# A nanobody against a Helicobacter outer membrane protein

The surface this nanobody covered was a sheet of strands and its adjoining loops, on an outer membrane protein from Helicobacter. The strands offered aromatic and polar side chains, while the loops mixed hydrophobic groups with charges.

Target sequence: MRISYKILPTSLLYFFIYIESSFAARPFNTDDANIVGKNQCQLETWIEAHKYQSSEIWALPSCNFFWDIEISLGGMMGLKTNSLQFQVKKLFVDTSKKGWGIGATIGNTYNYLDIKEHSNDIYFYIPATIELLDARFIWHINVGYNIQSFRDSIWTLGIGMEVALMSNNMYIVGEVYYVRFDPVIYQIGLRTWLIKDILQLDSTYGNNFYGKNHFVSLGFRILTEKLL

Starting nanobody: QVQLQESGGGLVQAGGSLRLSCAASGSLSDYKIAGWYRQAPGKQRELVAAILLNGKAEYANSVKGRFTISRDNAANTVYLQMNSLKPEDTAVYYCNVFNPPGRFRQYDYWGQGTQVTVSS

Structure prediction before any mutation:
Amino acid sequence: MRISYKILPTSLLYFFIYIESSFAARPFNTDDANIVGKNQCQLETWIEAHKYQSSEIWALPSCNFFWDIEISLGGMMGLKTNSLQFQVKKLFVDTSKKGWGIGATIGNTYNYLDIKEHSNDIYFYIPATIELLDARFIWHINVGYNIQSFRDSIWTLGIGMEVALMSNNMYIVGEVYYVRFDPVIYQIGLRTWLIKDILQLDSTYGNNFYGKNHFVSLGFRILTEKLL
Amino acid sequence: QVQLQESGGGLVQAGGSLRLSCAASGSLSDYKIAGWYRQAPGKQRELVAAILLNGKAEYANSVKGRFTISRDNAANTVYLQMNSLKPEDTAVYYCNVFNPPGRFRQYDYWGQGTQVTVSS
């Protein structure tokens, strides 16, 4: 049946396009309301180069094997500290199914300091995502809460946006992110698939609103096929 | 964003003492770690001493027993008392405060530095 054959490839392209709209990858701080697919893993790895502050290298592998829970275990290497990060993320509403989503994340960053000491940060946040105009505009909002080993708990807030360029292979991305005690920061950048559905590249510029801490970042996101 | 200003550097004879101060423009208690680093000409910047918010301090082996770090969170100031100074202690001394990373990146902050010169 020639007609059935032609219709089938078109339908597969629509399904792939929706799956590919999950984008709140590092180096952005604002997260999306998506998780990796069932029996799939991803790796996010990025560097940040700061003019007036220490630079960092991050890697965060994540998998979803059971209970539709994304589990991440990764870390960071920097001048002053090396870190291990553990994170669990679950969706209440899946963005990929409804064009909007909301979830919850809990995690821990354990730091090994250059002074041979350790520190802890336990964090929670609620990511929410809205896809507009057939995923041409994507908005993310994070509201978070940190429990730090040395002081009172603090609130965090993030707002991110992605604008699809030609064929949903390239995106202009931006965020504004707030953590108490730090200046409000922004990042803007480009996100592109180097290998469609497998390898994504982000390049960003960021600063605070006082203009005194320029940085650039480069990041890769690598997705697996289903492993089971 | 906190700004840090070092003071108290200068020229001193070997065996002498200096006290460095680092004044923060904001609340020092917002930062878990405050510290002093130094950089001699042609050398990499190295840790001298660091102090946690709870008062626990750590020192480089080369200065242990001679230097004392303290923080006064009410005065928003970090101090480095340097005794029994040696010519090898000659460097620019930098103040630093930071919080280790959590879920998201956190930034460290540096002062502009103060010169310490120890003559033979």

All the structures and outcomes were computed; none came from an assay. Numbering ran sequentially along each chain, rather than by an antibody scheme. Each trial made replacements in the current lead, meaning the best binder so far, initially the starting nanobody.

## CDR3 and the CDR1 edge

In trial 1, the binder with p.Asp108Asn was predicted to underperform the current lead by a wide margin. In CDR3, Asp108 had formed a salt bridge with the target's Lys80 and hydrogen bonds with its Gln53 and Ser54. Asparagine kept the size but removed the charge, and the complex could no longer be modelled reliably, suggesting that the charge mattered.

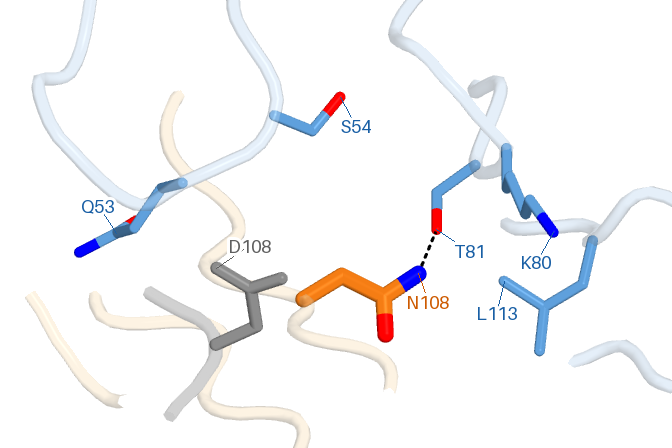
The p.Asp108Asn replacement near target Gln53, Ser54 and Lys80, with the old side chain gray, the new one orange and target residues blue. The close-ups each come from a single predicted structure, whose polar contacts are dashed; only those that persist from model to model count as bonds in the text.

The p.Asp30Gln/p.Gln106Arg variant of trial 2, modelled on the target, seemed no different as a binder and was not kept. Gln30, in CDR1, added hydrogen bonds to target Arg151. Arg106, in CDR3, paired with target Asp182 but also approached Arg151, so repulsion may have offset the gains.

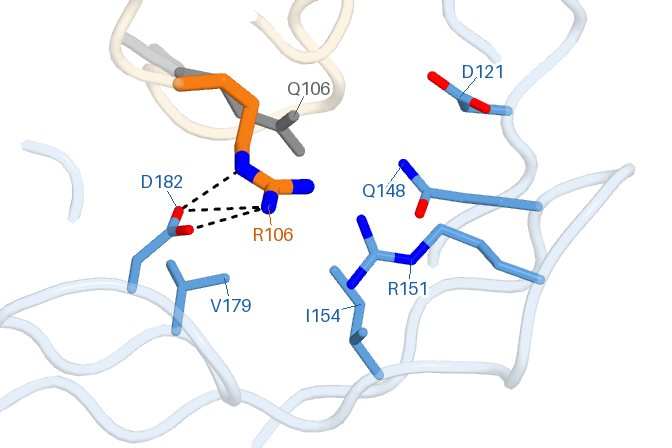
The p.Gln106Arg replacement near target Arg151 and Asp182.

With p.Leu53Arg/p.Phe98Tyr/p.Arg103Tyr in trial 3, predicted binding came out stronger, and this became the current lead. In CDR3, Tyr98 stayed against target Lys80 and gained a hydrogen bond to target Asp114, which phenylalanine could not offer. Tyr103 lay against the target's Tyr123 and Tyr125, as arginine had, and also reached its Asn146 and Thr156. Arg53, in CDR2, only grazed the target. The credit could not be divided.

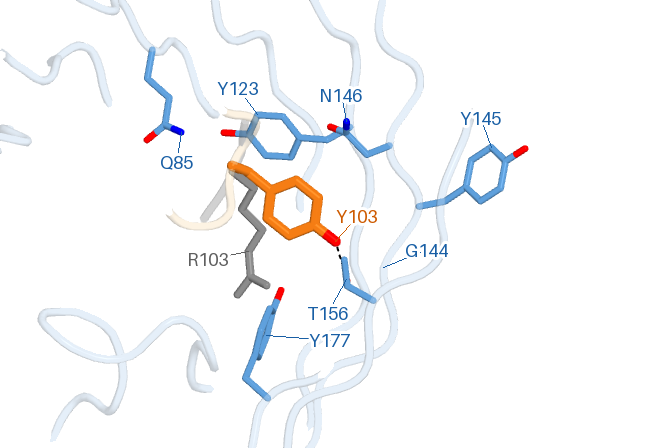
The p.Arg103Tyr replacement near target Tyr123, Asn146 and Thr156.

Trial 4's binder, with p.Asp30Arg/p.Lys32Val, was expected to bind more avidly than the current lead, and replaced it. Where aspartate had hardly reached target Phe181, Arg30 lay against it and hydrogen-bonded to its backbone. Val32 gave up lysine's backbone hydrogen bond to target Phe150 but still rested on that residue and on target Arg151. Removing a positive charge beside Arg151 may have helped.

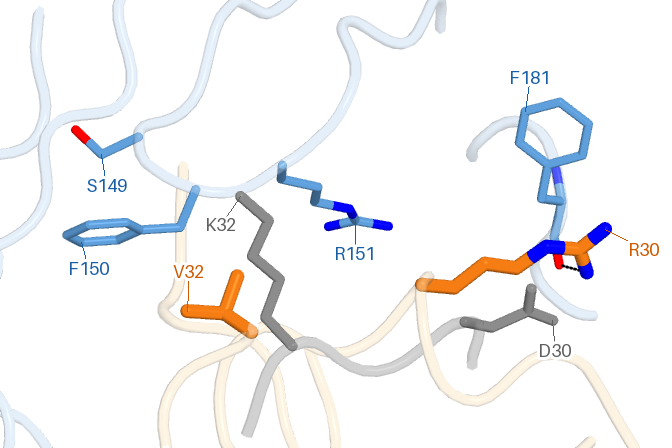
The p.Asp30Arg/p.Lys32Val replacements near target Phe150, Arg151 and Phe181.

In trial 5, the binder with p.Arg30Asp/p.Tyr98Gly fell short of the current lead in the prediction and was dropped. Asp30 lost hold of target Phe181, and glycine supplied neither Tyr98's packing against target Lys80 nor its hydrogen bond to target Asp114. Either loss could have been responsible.

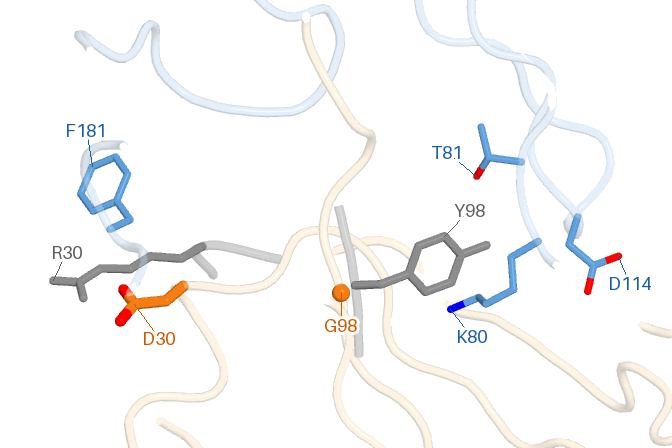
The p.Arg30Asp/p.Tyr98Gly replacements near target Lys80, Asp114 and Phe181.

## Around Ile115 and across the strands

The p.Ile33Met/p.Glu58Tyr variant of trial 6 was modelled as a stronger binder and became the current lead. Met33, in CDR1, met target Ile115, whereas isoleucine had met target Leu113. In CDR2, Tyr58 rested on Ile115 just as glutamate had. Earlier models had placed that glutamate near target Glu117, so shedding its charge was one possible benefit.

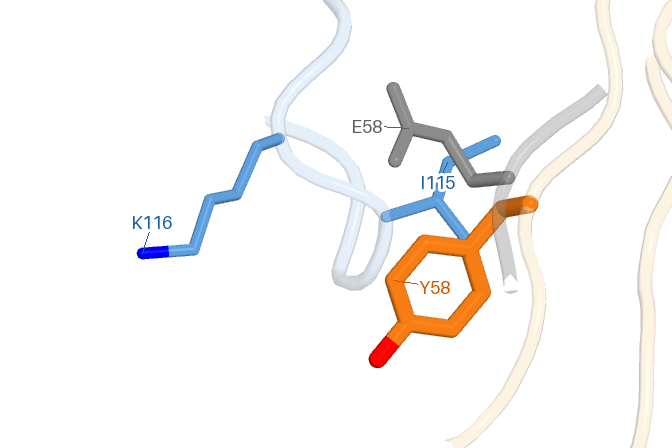
The p.Glu58Tyr replacement near target Ile115 and Lys116.

With p.Val32Thr/p.Pro100Gln in trial 7, computed binding came out weaker, and the current lead stayed. Thr32 kept target Phe150 but lost target Arg151. In CDR3, Gln100 traded proline's packing against the target's Asn111 and Leu113 for hydrogen bonds to its Ser119 and Asp121. Those bonds perhaps could not repay the lost packing and loop rigidity.

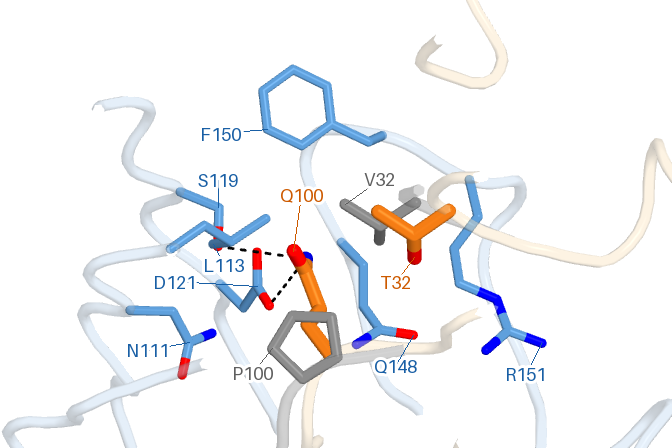
The p.Val32Thr/p.Pro100Gln replacements near target Asn111, Leu113, Ser119, Asp121, Phe150 and Arg151.

Trial 8's binder, with p.Arg30Asp/p.Arg53Ile/p.Tyr103Arg, was expected to bind far less avidly and was discarded. By then Arg53 had settled against the target's Phe150 and Arg151 and paired with its Asp152; isoleucine kept none of this. Asp30 again left target Phe181. Arg103 found a salt bridge with target Asp31, but the binder shifted, plausibly because two holds on the loops had gone together.

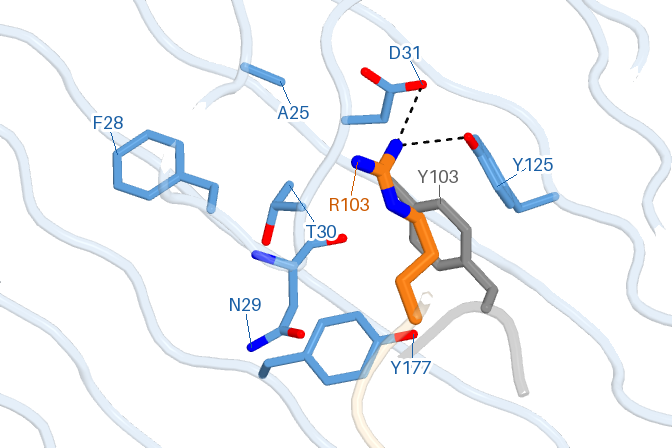
The p.Tyr103Arg replacement near target Asn29, Asp31 and Tyr125.

In trial 9, the binder with p.Ser29Gln/p.Asp108Thr was predicted to underperform the current lead, which remained. Ser29, in CDR1, had only brushed the target, and glutamine made no lasting contact. Thr108 held target Gln53 but lost the bonds to target Ser54 and Lys80. As in trial 1, the missing negative charge was the likely cost.

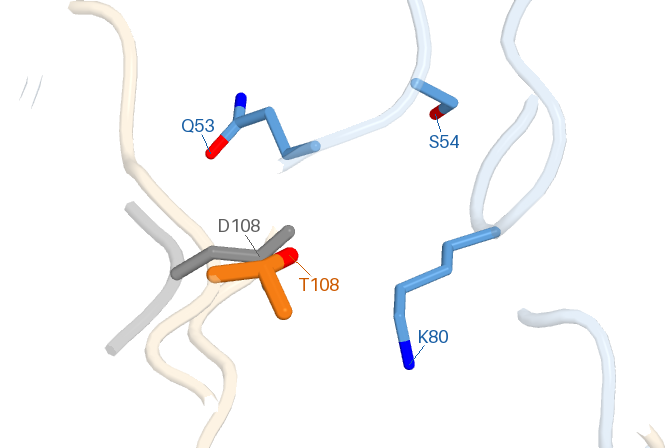
The p.Asp108Thr replacement near target Gln53, Ser54 and Lys80.

The p.Arg30Lys/p.Tyr103Arg variant of trial 10 seemed a weaker binder when modelled and was set aside. Lys30 preserved arginine's contacts with target Arg151 and Phe181. Arg103 stayed against the target's Tyr123 and Tyr125 and paired with its Asp31. These contacts did not explain the decline.

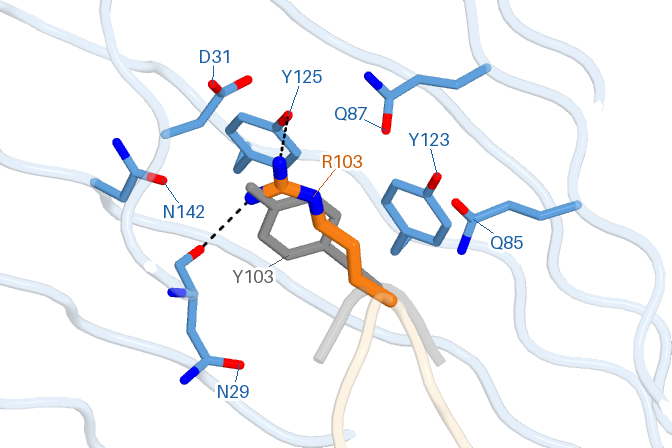
The p.Tyr103Arg replacement near target Asp31, Tyr123 and Tyr125.

With p.Tyr58Asp/p.Pro101Lys in trial 11, predicted binding came out weaker, leaving the current lead in place. Asp58 still touched target Ile115 but restored a negative charge there. Lys101 gained a salt bridge with target Glu56 while giving up proline's packing against target Trp58, and the binder's Gly102 lost its backbone bond to target Thr109. A long, flexible side chain may have unsettled this stretch of CDR3.

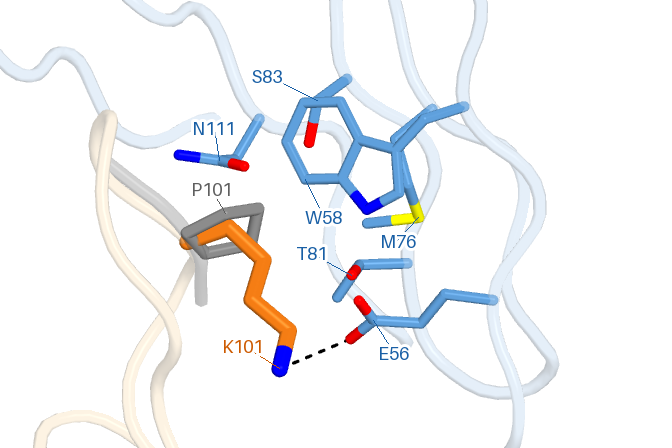
The p.Pro101Lys replacement near target Glu56, Trp58, Met76 and Asn111.

## CDR2 and the contacts near Tyr123

Trial 12's binder, with p.Tyr58Gly alone, was expected to bind more avidly and became the current lead. Glycine scarcely touched target Ile115, where tyrosine had packed, so the ring was evidently dispensable. The contacts did not account for the gain, though extra room or backbone freedom might have.

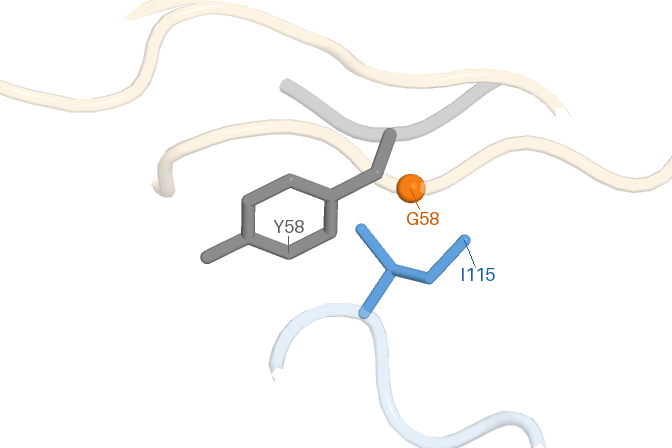
The p.Tyr58Gly replacement beside target Ile115.

In trial 13, the binder with p.Val32Ile/p.Tyr103Arg was predicted to trail the current lead and was dropped. Ile32 kept valine's contacts, but the binder's nearby Ser29 lost its hydrogen bonds to target Asp152. Arg103 gained a bond to target Asn142 and lost one to target Asp121. Every return to Arg103 had now accompanied a decline, though always alongside other replacements.

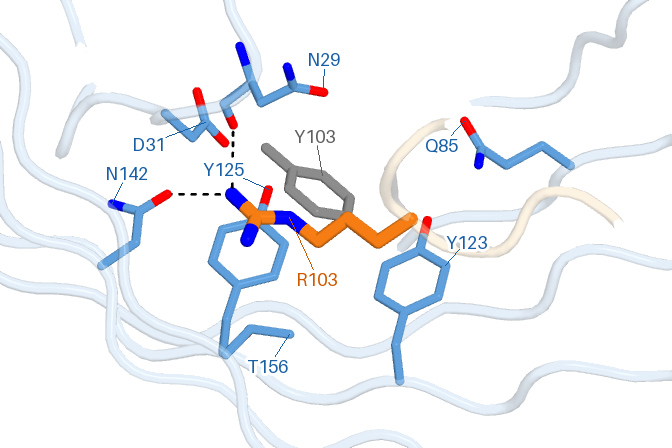
The p.Tyr103Arg replacement near target Tyr123, Tyr125 and Asn142.

The p.Arg30Tyr/p.Tyr103Gly/p.Arg105Lys variant of trial 14 was modelled as much the same binder and was not adopted. Tyr30 still lay against target Phe181, and Lys105 preserved the CDR3 salt bridge with target Glu48. Gly103 gave up the packing against target Tyr123 and Tyr125. Unless the other replacements compensated, a ring at 103 was not essential.

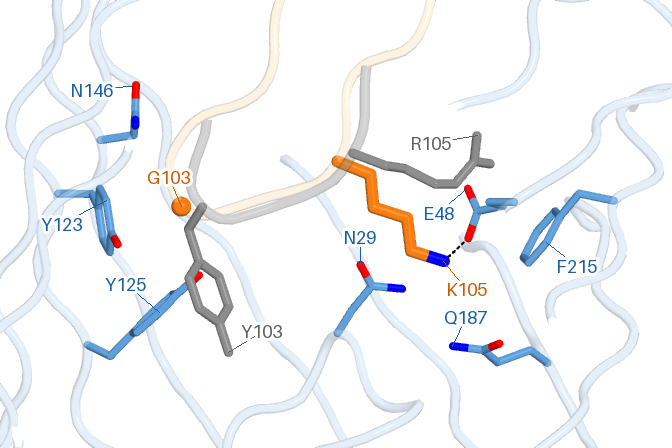
The p.Tyr103Gly/p.Arg105Lys replacements near target Glu48, Tyr123 and Tyr125.

With p.Tyr31Asn/p.Gly58Asn/p.Asn99Pro in trial 15, predicted binding came out far weaker, and the current lead stayed. No dependable binding arrangement emerged. The binder's Tyr31 and Gly58 had made only glancing contact, whereas Asn99 had hydrogen-bonded to target Arg151. Proline could not supply that bond and may have distorted CDR3, although its effect was not isolated.

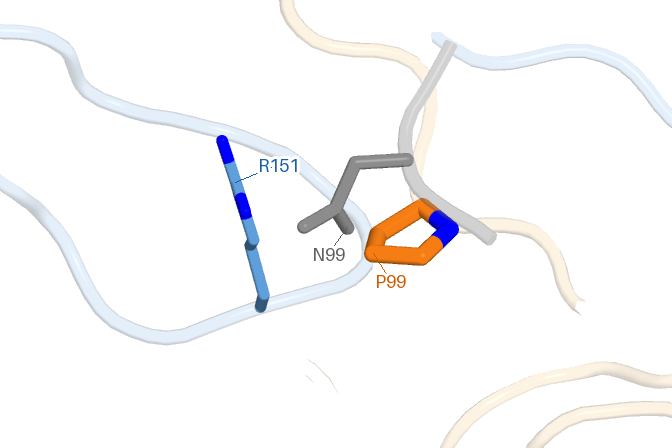
The p.Asn99Pro replacement beside target Arg151.

Trial 16's binder, with p.Leu52Tyr, was expected to bind far less avidly and was discarded. In CDR2, Leu52 had touched the target's Ile115, Glu117 and Phe150, spanning two loops. Tyrosine gained target Leu113 but lost Phe150, while the binder's Met33 left Ile115 and its Ser29 left target Asp152. The ring was probably too bulky for this junction.

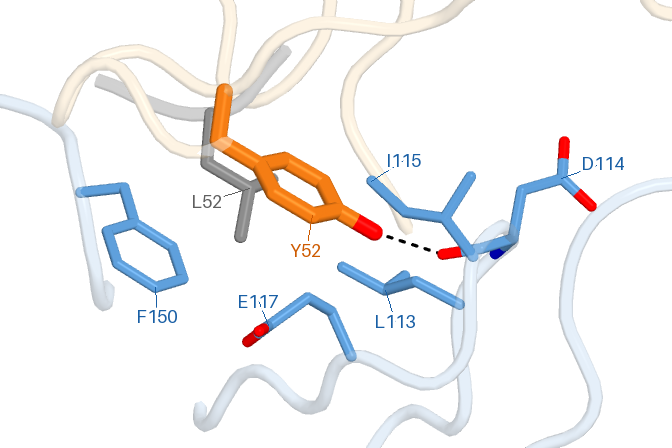
The p.Leu52Tyr replacement near target Leu113, Ile115, Glu117 and Phe150.

## The interface as a whole

The overall best came from trial 12 and carried p.Asp30Arg/p.Lys32Val/p.Ile33Met/p.Leu53Arg/p.Glu58Gly/p.Phe98Tyr/p.Arg103Tyr. It was predicted to bind far better than the starting nanobody, with a confidently modelled interface.

Final nanobody: QVQLQESGGGLVQAGGSLRLSCAASGSLSRYVMAGWYRQAPGKQRELVAAILRNGKAGYANSVKGRFTISRDNAANTVYLQMNSLKPEDTAVYYCNVYNPPGYFRQYDYWGQGTQVTVSS

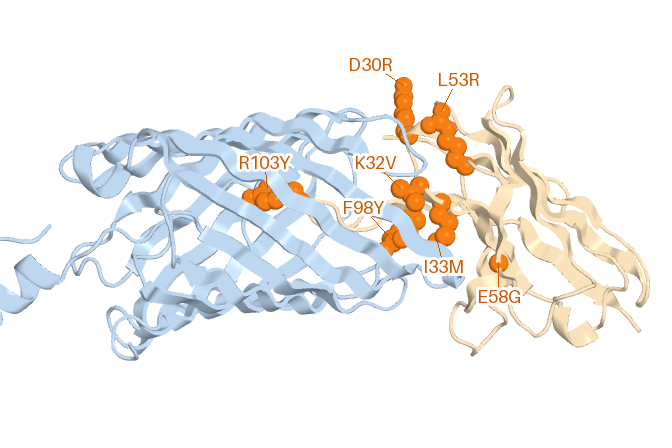
The whole final complex, with the target pale blue, the binder pale orange and side chains that differ from the start as orange spheres.

Single replacements gave the clearest evidence. The predictions favored an acidic binder residue at 108 facing target Lys80, leucine rather than tyrosine at 52 between target Ile115 and Phe150, and glycine over tyrosine at 58.

Combined replacements gave more tentative guidance. Along the target's loops, the predictions favored a binder with a long or aromatic side chain at 30 against Phe181, valine at 32 against Phe150, and arginine at 53 paired with Asp152. In CDR3, they favored Tyr98 against target Lys80, Asn99 bonded to target Arg151, and prolines at 100 and 101 lying across the strands. The binder's Phe104, on a largely hydrophobic patch, and its positive charge at 105, facing target Glu48, were never removed, so their importance went untested.

The predictions argued against neutralizing binder position 108 or enlarging 52 and, less firmly, against acids at 30 or 58, arginine at 103, and trading the prolines' packing for new polar bonds.